# Designing a minibinder for a Pseudomonas GIY-YIG nuclease

The starting design is a 66-residue minibinder that rests its first helix, parts of two strands and the loop between them against a GIY-YIG nuclease family protein from Pseudomonas. All structures and effects on binding here are computed, not measured, and may be mistaken.

Target sequence: MDVPDCAAIAARLRVLADLVESSDVDDVGQFSISFEAVRAERPAAWLKEIKAWGVADYRYLYQFSISSDHSSRLRTAFFEAKEAKVGDRAYCRLNALPDGDTDSTALYVGGTQELSKRLTGHLGYGYGRTYAMHLSHWLPELEGKLELQVWRYKSDVAPATIQAIEDGLWAIRKPLLGRQGAR

Starting design: MKVTLTLDEFYRMTDLMKAEFGDDFDESLKSTNPPDPDNENETQMEFKEDADPEILEKIEEILAKR

In the binder's first helix, Leu7, Phe10, Tyr11 and Thr14 lie against a surface that includes the target's Arg118, Tyr127 and Thr130. Asp8, Arg12 and Asp15 add polar contacts along target residues 112 to 117. The binder's loop reaches from Pro34, beside the target's Tyr131, to Asp38 and Glu40, beside its Arg179.

Each trial makes one edit to the template, the best design so far, and is compared with it.

## Trial 1

What does p.Asn39Asp do in the binder's loop?

The variant is predicted to bind much worse. Asn39 only grazes the target's Tyr131, yet with aspartate the binder has no reliable placement. Another negative charge between Asp38 and Glu40 may disturb the loop's shape.

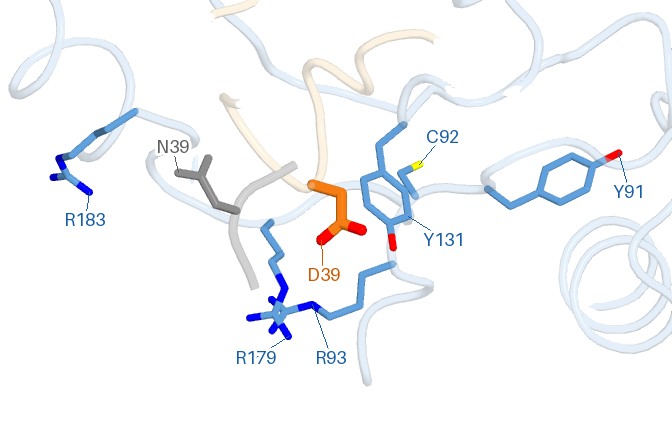
The p.Asn39Asp edit near target Tyr131 and Arg179, with the old side chain gray, the new one orange and target residues blue. Only one of the repeated predictions is pictured each time, with dashes for its possible hydrogen bonds; some don't hold up in repeat predictions, and the text doesn't count them.

## Trial 2

How does p.Gln44Glu, in the third strand, fare?

Predicted binding is far worse. Gln44 has no consistent contact with the target, but the glutamate variant cannot be placed with confidence. The contacts do not explain this.

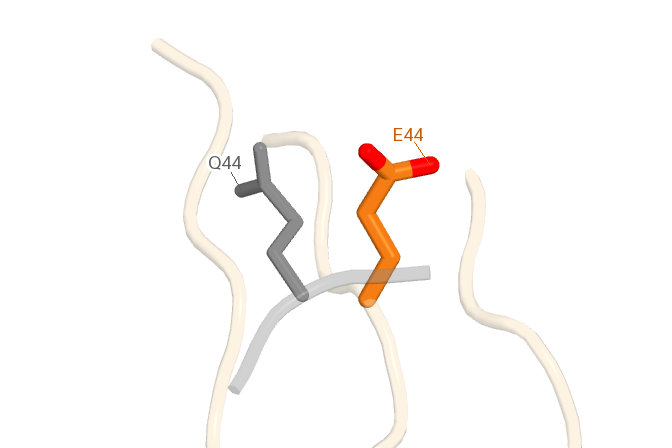
The p.Gln44Glu edit, with no target residue near enough to show.

## Trial 3

What follows when p.Asn41Tyr puts an aromatic ring in the loop?

This design is expected to bind much worse. Asn41 rests against the target's Ala182, whereas tyrosine meets Gln113 in a shifted pose. The binder's helix loses the Arg12 salt bridge to Glu114, the Thr14 hydrogen bond to Tyr127 and the Phe10 contact with Thr130. The ring may be too bulky for the original arrangement.

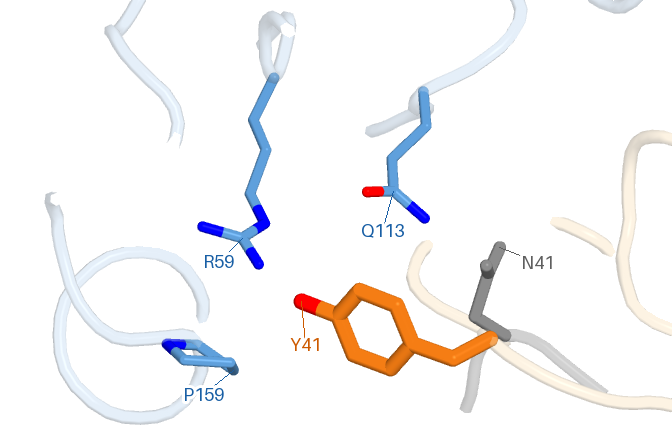
The p.Asn41Tyr edit in the new pose, with target Arg59, Gln113 and Pro159.

## Trial 4

What is the effect of p.Asp15Pro in the first helix?

Modelled binding becomes far worse. Asp15 forms a salt bridge with the target's Lys117, and with proline no dependable pose emerges. Proline removes the charge and lacks the backbone NH that a helix needs, so either could be responsible.

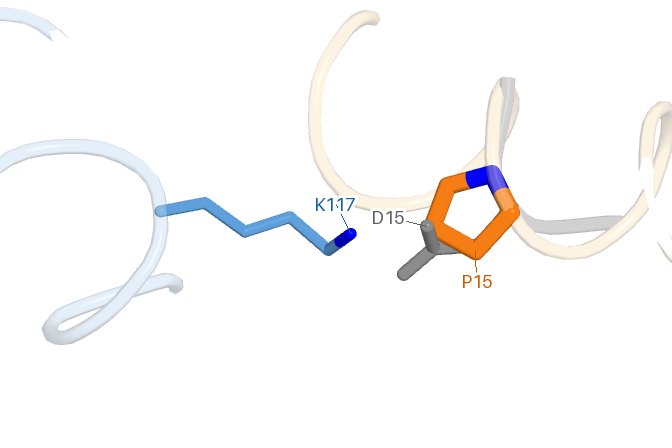
The p.Asp15Pro edit beside target Lys117.

## Trial 5

How does the binder respond to p.Asp8Asn, an acid-to-amide swap in the same helix?

It is predicted to bind much worse. Asp8 hydrogen-bonds to the target's Thr112 and to the backbone of Gln113 and Glu114. Asparagine keeps the bonds to Thr112 and Gln113 but loses Glu114, while the binder's Thr14 bond to Tyr127 and Asn41 contact with Ala182 also go. A carboxylate accepts hydrogen bonds on both oxygens, which probably suits this stretch better than an amide does.

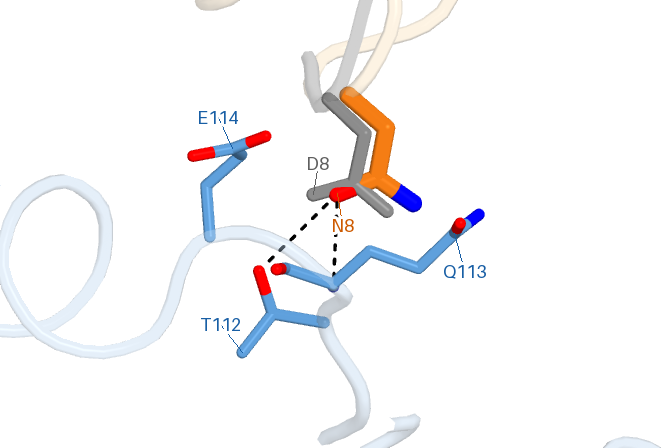
The p.Asp8Asn edit with target Thr112, Gln113 and Glu114.

## Trial 6

What happens when p.Glu40Ala shortens a loop side chain?

The prediction is for far worse binding. Glu40 nestles against the target's Cys92, Tyr131 and Arg179 and hydrogen-bonds to the backbone of Arg93 and Arg179. Alanine has neither the reach nor the polar tip for this, which likely explains why the pose becomes uncertain.

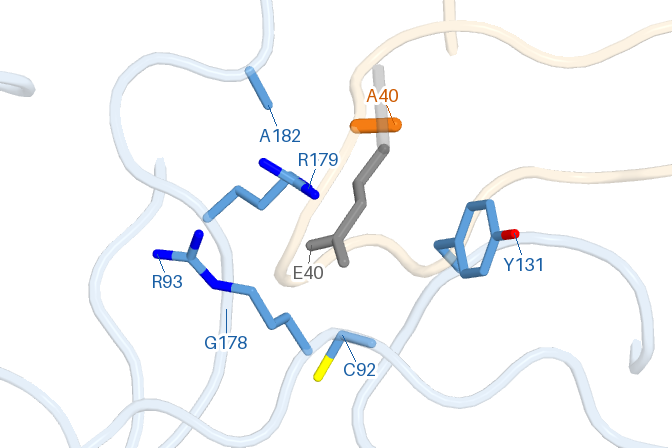
The p.Glu40Ala edit among target Cys92, Arg93, Tyr131 and Arg179.

## Trial 7

And what of p.Glu40Arg, which reverses the charge there?

It too is predicted to bind much worse. The binder takes a different pose, with Arg40 close to the like charge of the target's Arg183 instead of in glutamate's site. Together, the two edits suggest that length alone is insufficient and that the site favors an acidic hydrogen-bond acceptor.

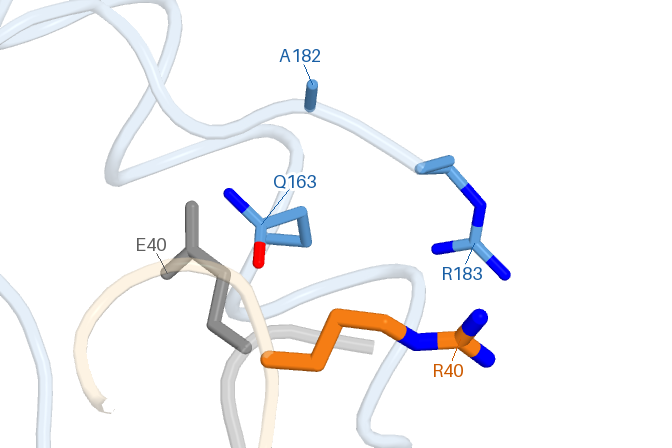
The p.Glu40Arg edit in the new pose, with target Gln163, Ala182 and Arg183.

## Trial 8

What does p.Asp36Asn, which removes a charge from the loop, do?

The variant is predicted to bind better and becomes the template. Both residues merely brush the target's Tyr131, so direct contact does not explain the gain. The binder's Thr43 gains a hydrogen bond to the backbone of Arg129, and Asp38 replaces Pro37 in making a backbone hydrogen bond to Arg179. Less crowding of negative charge may help the loop settle, which would also fit the result at position 39.

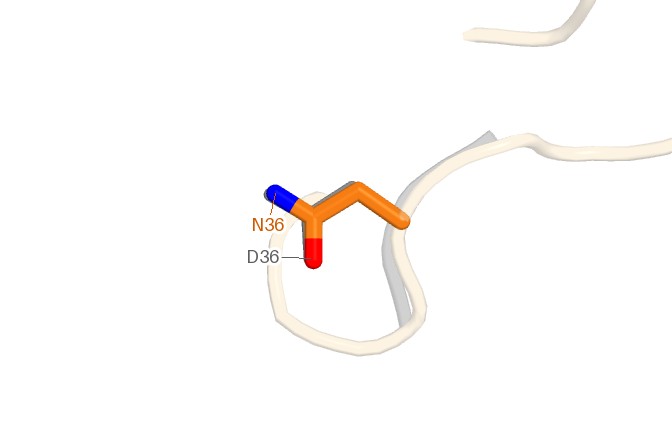
The p.Asp36Asn edit, with no target residue close enough to draw.

## Trial 9

With Asn36 in place, how does p.Thr32Asp in the second strand fare?

Expected binding is far worse. Thr32 hardly reaches the target's Arg129, while aspartate forms a salt bridge with it and a hydrogen bond to its backbone. The binder's Phe10 and Pro35 gain contacts too, but Asp8 fits less closely against Thr112, and Tyr11 and Thr14 lose interactions with Tyr127. The new pairing may draw the binder out of a better seating.

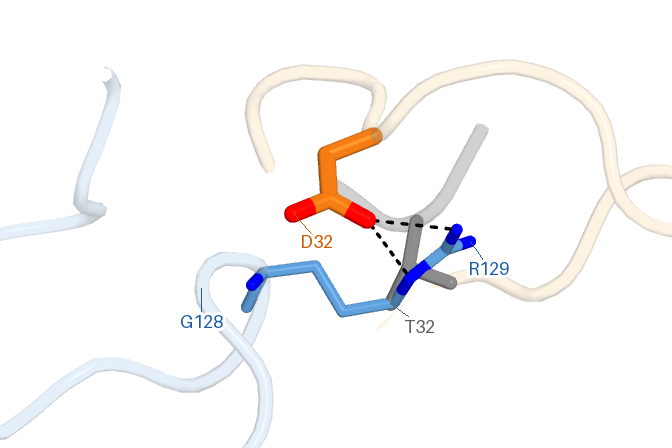
The p.Thr32Asp edit in the new pose, with target Gly128 and Arg129.

## Trial 10

What comes of p.Asn33Leu, one position along?

The design is predicted to bind worse. Asn33 hydrogen-bonds to the target's Arg129, which leucine only skims. The binder's Pro34 contact with Ala90 and Asp38 backbone bond to Arg179 also disappear. Leucine is similar in size but nonpolar, so the missing hydrogen bond is a likely cause.

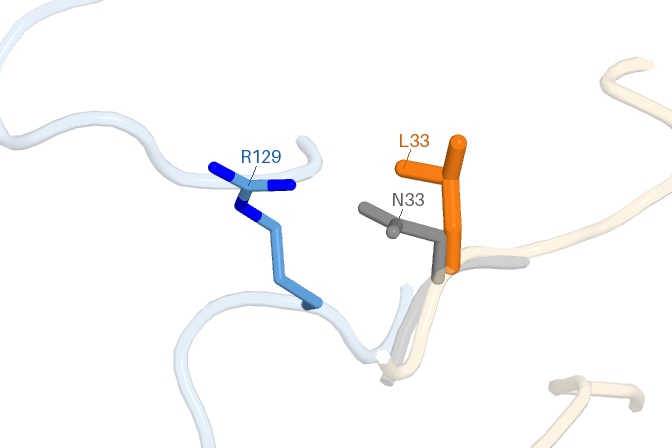
The p.Asn33Leu edit beside target Arg129.

## Trial 11

How does p.Asp38Ser in the loop affect the design?

Predicted binding is much worse. Asp38 holds the target's Arg179 through a salt bridge and a backbone hydrogen bond, and the serine variant finds no convincing pose. Unlike the charge at position 36, this one has a partner, which may be why removing it is costly.

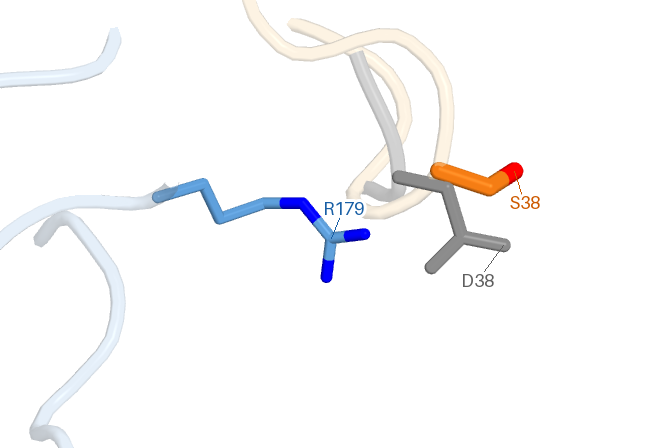
The p.Asp38Ser edit beside target Arg179.

## Trial 12

What does p.Asn41Tyr do in the template that carries Asn36?

Again the binder is expected to bind far worse. Asn41 here makes only glancing contact with the target's Ala182, and tyrosine lies against Gly181. The binder's Tyr11 and Thr14 lose interactions with Tyr127, and Arg12 loses contact with Gln113. In both backgrounds, the large ring seems to unsettle the helix's fit.

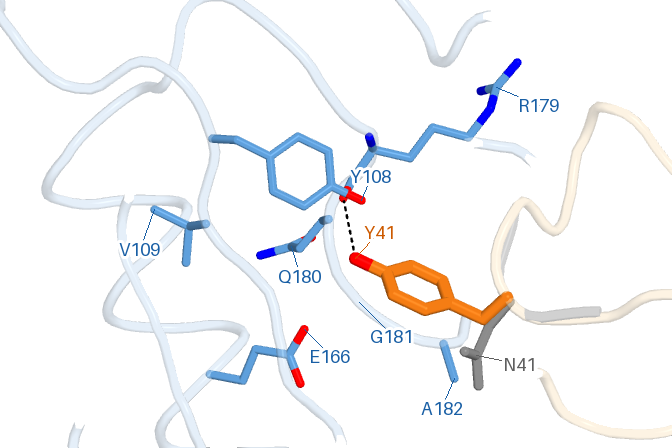
The p.Asn41Tyr edit near target Arg179, Gln180, Gly181 and Ala182.

## Trial 13

What is the result of p.Lys18Tyr in the first helix?

Modelled binding is much worse. Lys18 sits at the fringe of the target's Tyr127, and with tyrosine the binder's position becomes uncertain. So faint a contact offers little explanation, though a rigid ring may fit poorly where a flexible chain does.

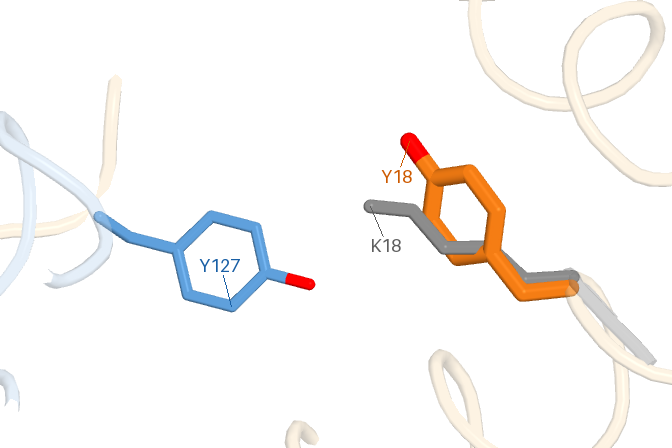
The p.Lys18Tyr edit near target Tyr127.

## Trial 14

What happens with p.Thr32Ile in the second strand?

This variant is predicted to bind better and becomes the template. Where threonine only brushes the target's Arg129, isoleucine rests against Tyr127. It keeps the branched shape that strands favor and offers the ring a nonpolar surface, which aspartate could not, and this plausibly explains the gain.

The binder's Pro37 takes back the backbone bond to Arg179 from Asp38. Tyr11 loses its contact with Tyr127 and Thr14 its hydrogen bond, so those losses alone are unlikely to explain the earlier setbacks.

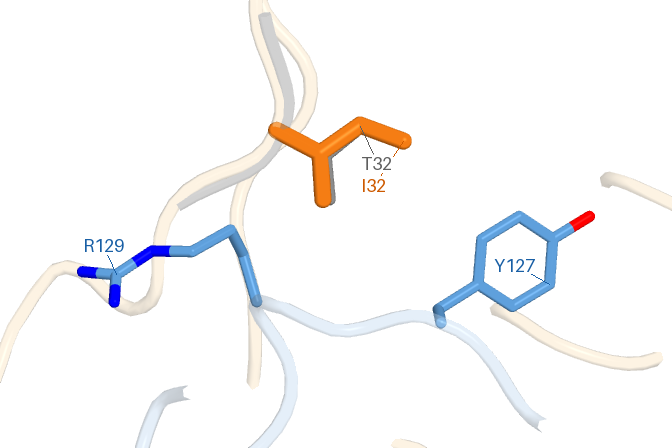
The p.Thr32Ile edit with target Tyr127 and Arg129.

## Trial 15

With Ile32 and Asn36 in place, how does p.Pro34Ile in the loop fare?

It is predicted to bind far worse. Pro34 fits against the target's Ala90, Arg129 and Tyr131, while isoleucine leaves the binder without a trustworthy pose. Both are nonpolar, so proline's compact ring or its restraint on the backbone probably matters.

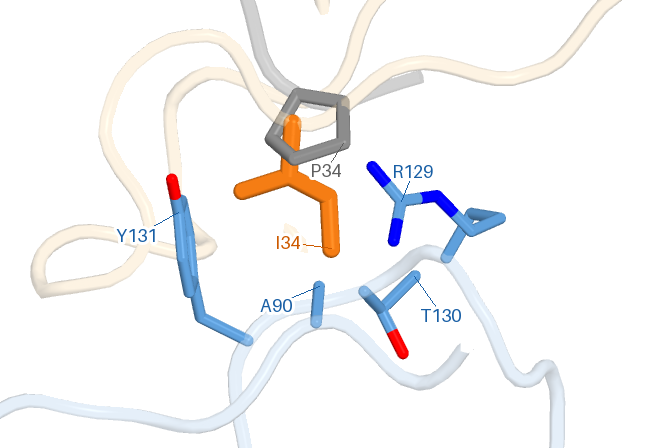
The p.Pro34Ile edit among target Ala90, Arg129, Thr130 and Tyr131.

## The resulting design

The best design carries p.Thr32Ile and p.Asp36Asn. It has a confidently modelled interface and is predicted to bind far better than the start.

Final design: MKVTLTLDEFYRMTDLMKAEFGDDFDESLKSINPPNPDNENETQMEFKEDADPEILEKIEEILAKR

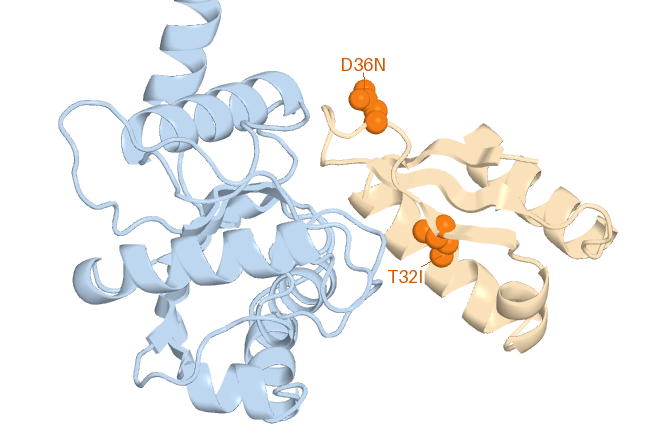
The whole final complex, with the target pale blue, the binder pale orange and the side chains from p.Thr32Ile and p.Asp36Asn as orange spheres.

## What this target wants from a binder

The predictions favor acidic side chains with specific partners: binder Asp8 at the target's Thr112 and neighboring backbone, Asp38 at Arg179, and Glu40 at the backbone of Arg93 and Arg179. Asp15 pairs with Lys117, though only proline was tried in its place. The binder's Leu7, Phe10, Tyr11 and Arg12 also carry the modelled interface, but were not varied.

Around the target's Tyr127, Arg129 and Tyr131, the predictions favor a branched nonpolar residue at binder position 32, a hydrogen-bonding amide at 33 and proline at 34. Neutral amides are preferred to acids at 36, 39 and 44.

They disfavor tyrosine at 18 or 41, proline at 15, alanine or arginine at 40, and aspartate at 32, even though that aspartate makes a new salt bridge.